The target is the nucleoid occlusion factor SlmA from Marinobacter nauticus: MTNQKPSRRESILQALVELLQSDPGARITTAGLAKTVGVTEAALYRHFPSKRKMFEALIEFAEEAVFSRCQVILQEQEDVRVRLQQLSHLVLVFAERNPGLCCVLTGDALMGEDESLRKRASQFFERLETQIRQALKEGEIRQGLRPRTTAARGADFVMVFVEGRIQRFVRSSFLRLPTSDFDEAWGLVSEAVWG

The starting binder is a nanobody, numbered sequentially along its chain: QVQLVESGGGMVQPGGSLRLSCAASGFNFESYAMSWVRRAPGKGPEWVSTIGGRGGYTSYADSVKGRFTISRDNAKNTLYLQMNSLKPEDTALYYCARQRLLGMPDEYDHWGQGTQVTVSS

Predicted structure:
Amino acid sequence: MTNQKPSRRESILQALVELLQSDPGARITTAGLAKTVGVTEAALYRHFPSKRKMFEALIEFAEEAVFSRCQVILQEQEDVRVRLQQLSHLVLVFAERNPGLCCVLTGDALMGEDESLRKRASQFFERLETQIRQALKEGEIRQGLRPRTTAARGADFVMVFVEGRIQRFVRSSFLRLPTSDFDEAWGLVSEAVWG
Amino acid sequence: QVQLVESGGGMVQPGGSLRLSCAASGFNFESYAMSWVRRAPGKGPEWVSTIGGRGGYTSYADSVKGRFTISRDNAKNTLYLQMNSLKPEDTALYYCARQRLLGMPDEYDHWGQGTQVTVSS
């Protein structure tokens, strides 16, 4: 068990999420961020040419962390019901462990920032929805397990559950946990999708 | 500068109780989820319990549920583990661990020195 030192780039991103989760309504400034990290603003810009690039890096972190594990789930699990349950749980656990990052993914931290960032954040959820839709289609083909309506509509419903849990987490100042009563809640979602 | 210092370990008979403490300094304690991780003789690390930064959630390994209680006092920058109904298999070096910001479960960036808990019959 060893203590680890983050790179300067990683320290900057960690400071950004720390500020976001400590005061979700606060506007983050590069001066405030530099103070938190213990560097000059010039030192920040050597690693990130803009605040926009800092937010993009946070979204990229979320994509890498979540979707690499999504691939493992798909490789290790063949049953579509298990796949969707584990994919949904993974995202909610990730959200619960990363409250400051959730502020970026929901768009709450992006008000007044470059308009392209909101689109970039939505791509995270669009990619997840695509993964879920594909899993539902594969379950139809390989298991004969057809959603009550369509793969596309089933995936949409699962996304409403996942995004709703993350949004309530952020809106409650992190008091309403994304994983609260997950097995019971998933039972309801699963019933809606397959009957 | 980040420091985590455990205390409260010792020897106790089966069925006994101990309360572990972890004094934290050098960082904004309430920003971080904190965990207890233990290492029994000849074994690798075993996650015991986690508590969210503002105490909004707790979770426990199956082997300790109902017997152990994790808590924190953010005003005192201190993490606690109340251990009741101790068993010989709880014998281990218990570490206070800070979960990294921007991470997945079981990713820790700082550890204390550990405090020894020995349950002997």
């Amino acid at each position: 068990m060893t203590n680890q030192k983050p790179s300067r780039r990683e320290s900057i991103l960690q400071a950004l999420v720390e500020l976001l989760q400590s005061d979700p309504g606060a506007r983050i400034t590069t001066a405030g961020l530099a103070k938190t990290v213990g560097v000059t603003e010039a030192a920040l810009y050597r690693h990130f040419p803009s605040k926009r690039k800092m937010f993009e890096a946070l979204i990229e972190f979320a994509e890498e962390a979540v979707f690499s594990r999504c691939q493992v789930i798909l490789q290790e699990q063949e049953d579509v019901r298990v796949r969707l349950q584990q994919l949904s749980h993974l995202v909610l656990v990730f959200a619960e462990r990363n409250p400051g990052l959730c502020c970026v993914l929901t768009g709450d931290a992006l008000m007044g920032e470059d308009e392209s960032l909101r689109k970039r954040a939505s791509q995270f959820f669009e990619r997840l929805e695509t993964q879920i839709r594909q899993a539902l289609k594969e379950g139809e083909i390989r298991q004969g397990l057809r959603p009550r309506t369509t793969a596309a509509r089933g995936a949409d419903f699962v996304m409403v559950f996942v995004e709703g849990r993350i949004q309530r987490f952020v809106r409650s100042s992190f008091l309403r946990l994304p994983t609260s009563d997950f097995d019971e809640a998933w039972g309801l979602v699963s019933e809606a999708v397959w009957g | 500068q980040v420091q985590l210092v455990e205390s409260g370990g010792g020897m106790v008979q089966p069925g006994g109780s101990l309360r572990l403490s972890c004094a934290a300094s050098g960082f904004n304690f309430e920003s971080y989820a904190m965990s207890w991780v233990r290492r029994a003789p000849g074994k690798g690390p075993e996650w015991v319990s986690t508590i969210g930064g503002r105490g909004g959630y707790t979770s426990y390994a199956d082997s300790v549920k109902g017997r152990f209680t994790i808590s924190r006092d953010n005003a005192k920058n201190t993490l606690y583990l109340q251990m009741n109904s101790l068993k010989p298999e709880d014998t281990a070096l218990y570490y206070c661990a800070r979960q990294r910001l921007l991470g997945m479960p079981d990713e820790y960036d700082h550890w204390g020195q550990g405090t020894q808990v020995t349950v002997s019959s």

Every structure here, and every gain, loss or tie in binding, is computed rather than measured.

## Mutant 1

The binder receives R54→I and G56→W in CDR2, and D109→N and H110→F in CDR3. Originally, R54 and D109 hydrogen-bond to the target backbone at Q21 and Q4, H110 rests on target N3, and G56 has no lasting contact. The binder with these substitutions is predicted to underperform the running best, here the starting design.

W56 meets target F174 and L175, and both CDR3 contacts survive, but I54 has no partner. The lost hydrogen bond or the bulk of tryptophan may outweigh the added packing.

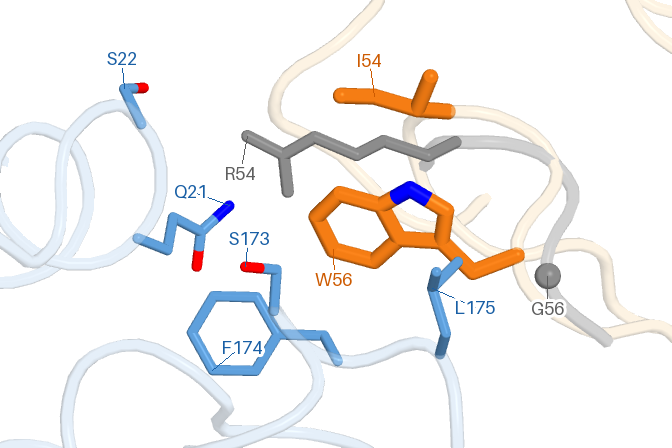
G56→W and R54→I (old side chains gray, new orange) near target Q21, F174 and L175 (blue). Each close-up shows one of several predicted models, with close polar atoms joined by dashes; a bond that most other predictions lack is treated as absent in the text.

## Mutant 2

This mutant combines G52→N, G53→F, G56→L and R100→K. The three CDR2 glycines make no stable contact, while R100 in CDR3 forms a salt bridge with target E10. The set is computed to favor binding and becomes the running best.

F53 lies against target Q21, P99 and F174, and L56 against target L175. N52 makes little contact, and K100 loses the bridge. Added nonpolar packing probably explains the gain, though no single substitution can be credited.

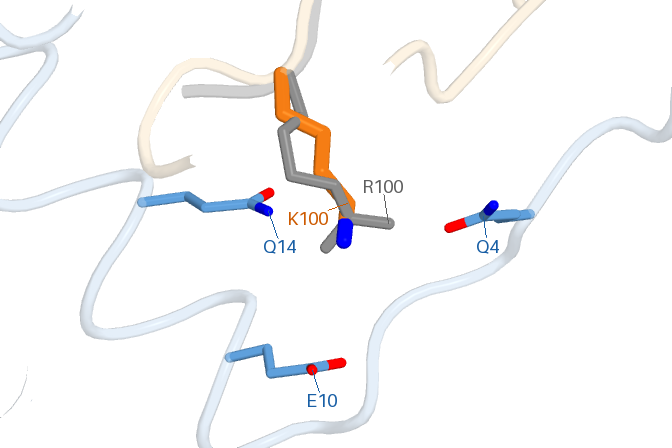
R100→K with target Q4, E10 and Q14.

## Mutant 3

N28→T replaces a CDR1 residue hydrogen-bonded to target E18, and Q99→E a CDR3 residue that grazes target R97. Set against the running best, the predicted affinity comes out about even, and neither is kept.

E99 forms a salt bridge with R97, but T28 loses its hydrogen bond, so the effects may cancel.

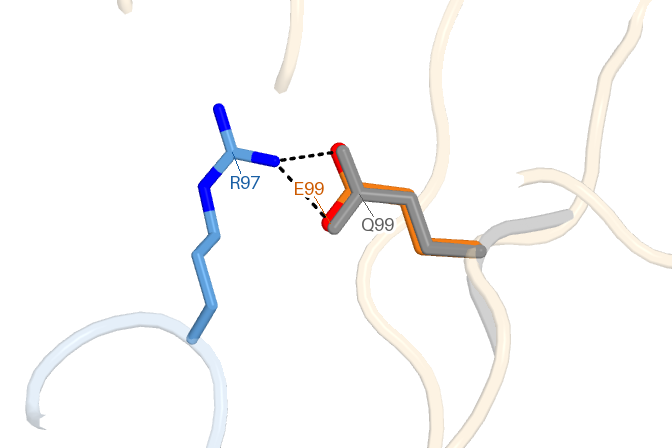
Q99→E with target R97.

## Mutant 4

Y57→W changes a CDR2 tyrosine that contacts target L175 and L177 and hydrogen-bonds to the L175 backbone. Once it is introduced, modelled binding is neither appreciably tighter nor weaker, and tyrosine stays.

W57 retains only the L177 contact, suggesting that the tyrosine's hydrogen bond adds little.

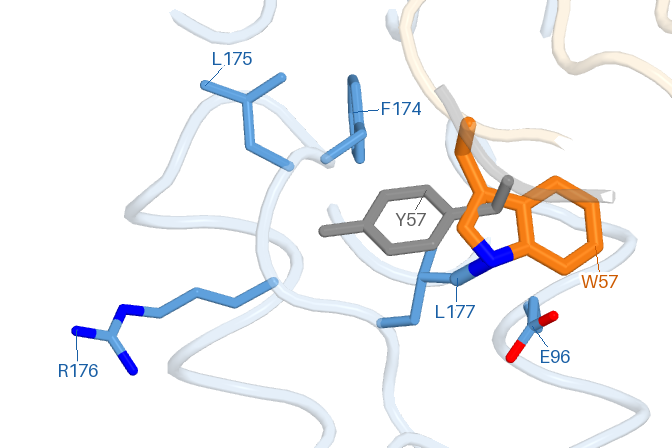
Y57→W with target E96, L175 and L177.

## Mutant 5

The substitutions are S31→N, D109→S and H110→L. S31 in CDR1 hydrogen-bonds to target E18 and Q21, while D109 and H110 hold target Q4 and N3. This binder is expected to roughly match the running best and is set aside.

N31 adds a hydrogen bond to target S22, but S109 and L110 only brush N3. A looser hold on the target's N-terminus may offset the new bond.

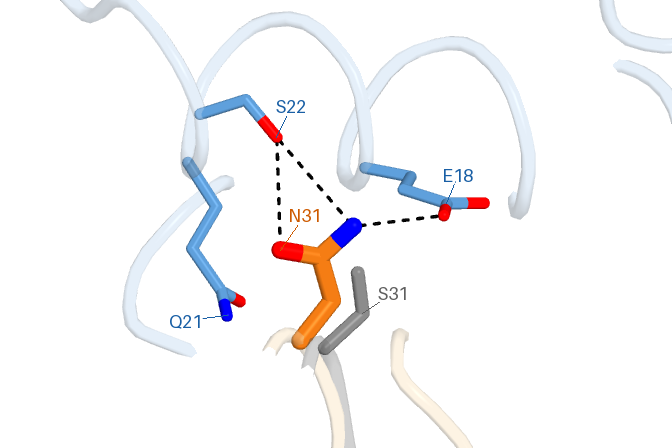
S31→N with target E18, Q21 and S22.

## Mutant 6

Q99→E returns, paired with D106→N in CDR3. Q99 skims target R97, and D106 has no regular partner. The pair is predicted to be slightly favorable and is carried forward.

E99 again bridges to R97, and binder E107 pairs with target R69, although N106 itself stays free. The difference from mutant 3 could reflect keeping binder N28 or avoiding extra negative charge in the loop.

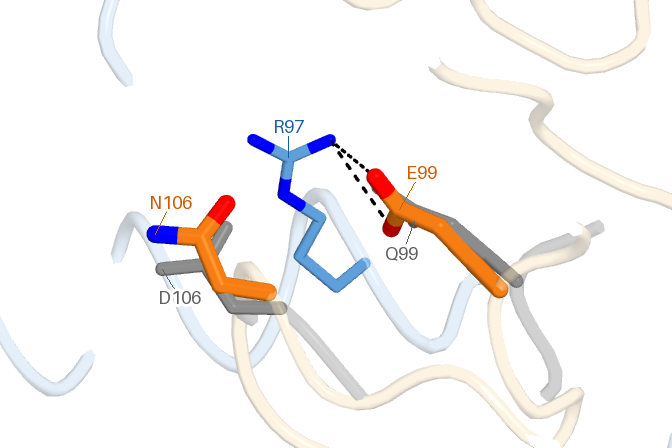
Q99→E and D106→N with target R97.

## Mutant 7

F53→H, L101→T and P105→E alter three packing sites: F53 on target Q21, P99 and F174, L101 on target Q14 and E18, and P105 on target V93 and R97. The variant shows greatly reduced predicted binding and is dropped.

It cannot be placed reliably on the target, so contacts offer no explanation. Making three nonpolar side chains more polar at once is a plausible cause.

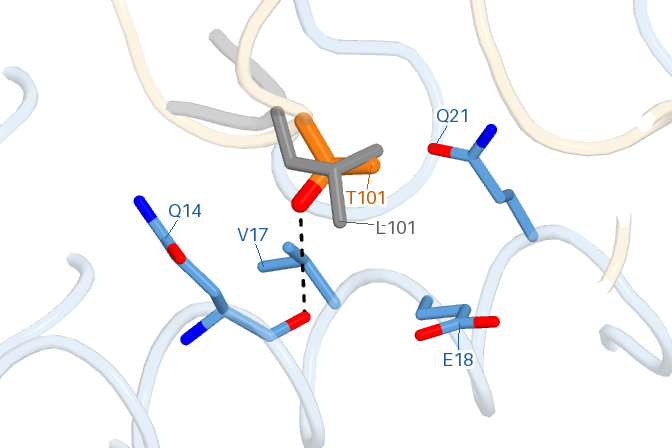
L101→T with target Q14, V17, E18 and Q21.

## Mutant 8

This mutant carries A33→W, Y57→K and G103→T. A33 in CDR1 has no lasting contact, Y57 leans on target L177, and the G103 backbone hydrogen-bonds to target N98. Its computed affinity comes out slightly ahead, making it the running best.

W33 covers target E96 and R97. K57 keeps L177 while adding a salt bridge to target E96 and a hydrogen bond to target T179, and T103 preserves the backbone bond. Both space filling and charge pairing may contribute.

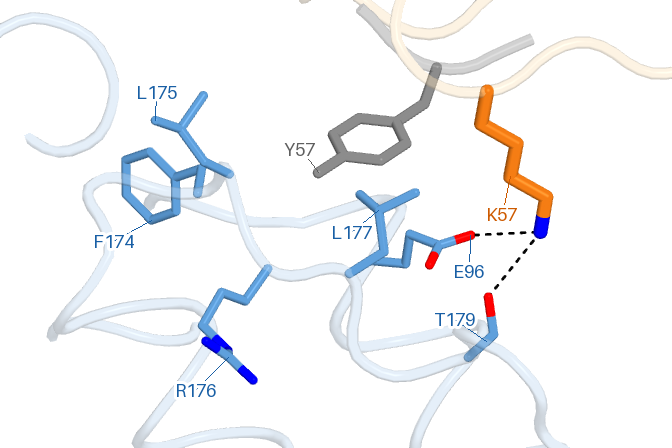
Y57→K with target E96, L177 and T179.

## Mutant 9

Y32→R replaces a CDR1 residue that grazes target E18, and R54→N one hydrogen-bonded to the backbone of target S173. With both introduced, the modelled binder is about as tight as before, and the running best stands.

R32 forms no salt bridge despite the nearby acid, and N54 loses the hydrogen bond, which appears dispensable.

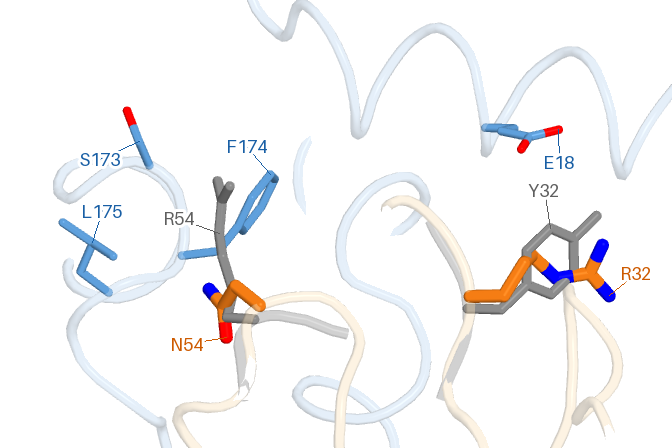
R54→N and Y32→R with target E18, S173, F174 and L175.

## Mutant 10

F53→Q, K100→R and M104→F come together. F53 occupies its patch around target P99, K100 now bridges to target E10, and M104 in CDR3 lies on target A65, R69 and F94. This binder roughly matches the running best in predicted affinity and is not retained.

F104 additionally reaches target L90 and V93, whereas Q53 and R100 make only glancing contacts. Broader packing at one site may compensate for losses at the others.

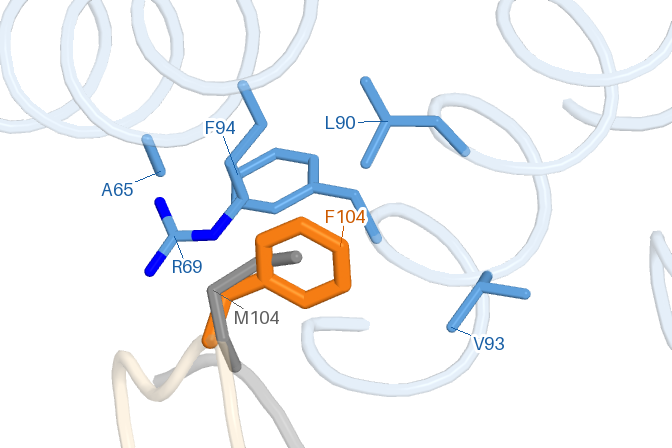
M104→F with target A65, R69, L90, V93 and F94.

## Mutant 11

CDR3 receives K100→R, M104→L, P105→D and N106→D. Beforehand, K100 pairs with target E10, M104 covers target A65, R69 and F94, P105 rests on target V93 and R97, and N106 skims R97. The combination is computed to be about neutral and is not adopted.

R100, D105 and D106 form salt bridges with target E10, R69 and R97 respectively, and L104 trades target F94 for F61. Hydrogen bonds lost at binder S31 and K57 may offset the added charge pairs.

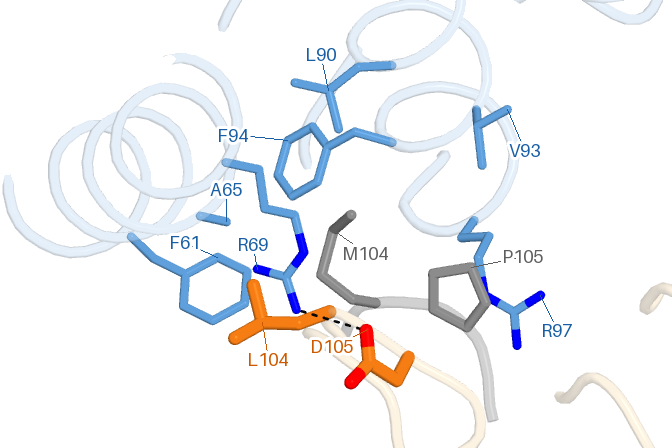
M104→L and P105→D with target F61, A65, R69, F94 and R97.

## Mutant 12

The substitutions are F53→T, K57→Y and D109→T. F53 contacts target Q21, P99 and F174, K57 engages target E96, L177 and T179, and D109 pairs backbones with target Q4. The variant shows much weaker predicted binding and is discarded.

T109 keeps the backbone bond, but T53 disengages and Y57 scarcely reaches the target. Losing two CDR2 anchors together is the likeliest explanation.

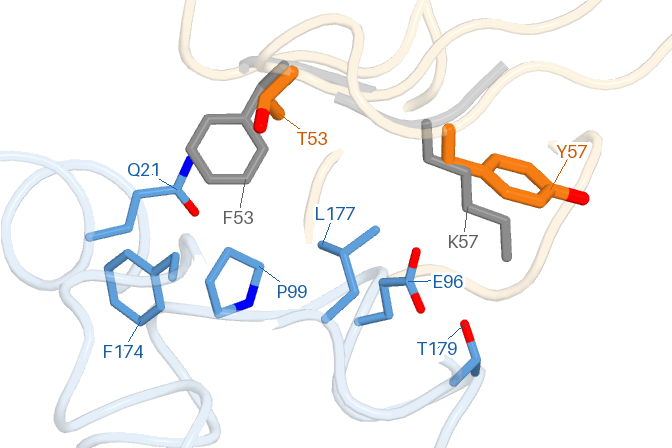
K57→Y and F53→T with target Q21, E96, P99, F174 and L177.

## Mutant 13

N28→Y and S31→Y accompany M104→E. N28 grazes target E18 and S22, S31 hydrogen-bonds to target E18 and Q21, and M104 sits on target A65, R69 and F94. The modelled affinity comes out far behind the running best, which stays.

E104 bridges to R69 but gives up A65 and F94. Both tyrosines lie against E18, and position 31 loses its hydrogen bond there. Charge in a largely nonpolar site, crowding in CDR1, or both could be responsible.

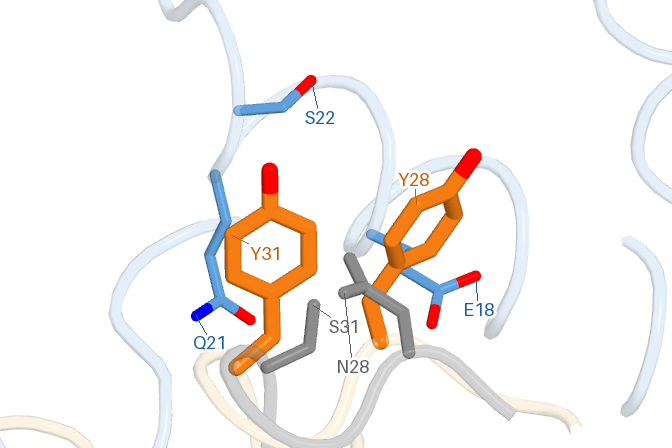
S31→Y and N28→Y with target E18, Q21 and S22.

## Mutant 14

F53→E, M104→I and P105→D replace residues packed around target P99, F94 and V93 respectively. Once they are introduced, predicted binding is essentially unchanged, and none is kept.

I104 preserves methionine's contacts and D105 bridges to target R69, while E53 largely leaves its patch. The bridge may compensate for that lost packing.

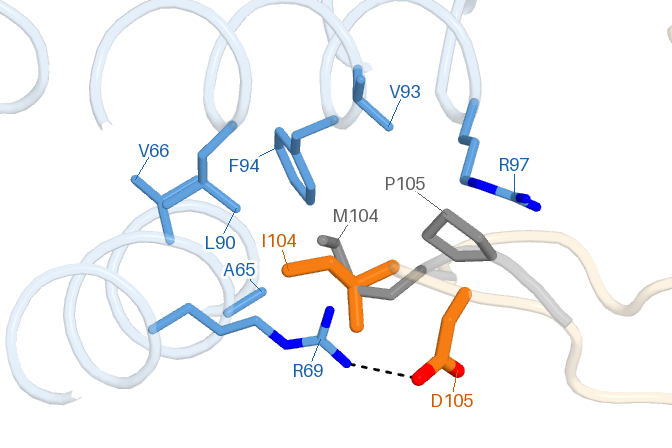
M104→I and P105→D with target A65, R69, V93, F94 and R97.

## Mutant 15

P105→D is made alone, replacing the proline that rests on target V93 and R97. This binder is predicted to outbind the running best and takes its place.

D105 exchanges that packing for a salt bridge with target R69, the probable source of the gain, while binder Y32 takes over from S31 in hydrogen-bonding to target E18. The accompanying substitutions apparently masked the benefit in mutants 11 and 14.

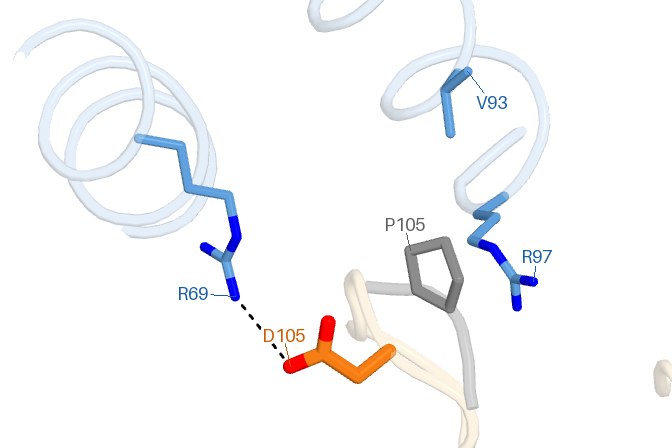
P105→D with target R69, V93 and R97.

## What the predictions favor

Mutant 15 is the overall best, with predicted binding far better than the start. It carries A33→W, G52→N, G53→F, G56→L, Y57→K, Q99→E, R100→K, G103→T, P105→D and D106→N.

Its sequence is: QVQLVESGGGMVQPGGSLRLSCAASGFNFESYWMSWVRRAPGKGPEWVSTINFRGLKTSYADSVKGRFTISRDNAKNTLYLQMNSLKPEDTALYYCAREKLLTMDNEYDHWGQGTQVTVSS

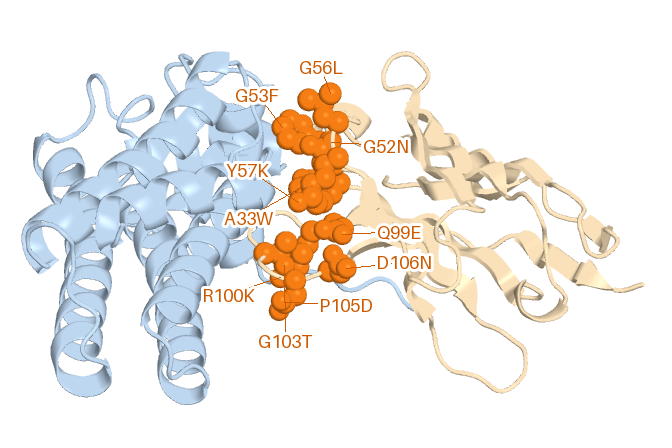
The final complex, with the target pale blue, the binder pale orange and side chains that differ from the start as orange spheres.

The predictions favor a nonpolar CDR3 core bordered by complementary charges. Binder L101 and L102 cover the target helix around Q14 and V17, with L102, which is never varied, also reaching target L13, L58 and F61. Position 104 suits methionine or another hydrophobic side chain. Around this core, binder K57, E99, K100 and D105 pair with target E96, R97, E10 and R69 respectively, although only the benefit of D105 is shown in isolation.

In CDR1 and CDR2, the favored designs fill unused space with W33, F53 and L56 and keep a small polar residue at 31. Binder residues 109 to 111 hold the target's N-terminus, partly through backbone hydrogen bonds.

The predictions argue against giving up several anchors at once: replacing binder F53 is tolerated alongside new contacts elsewhere, but fares badly when K57, or L101 and P105, also change. They likewise disfavor combining bulky residues at binder positions 28 and 31 with an acid at 104.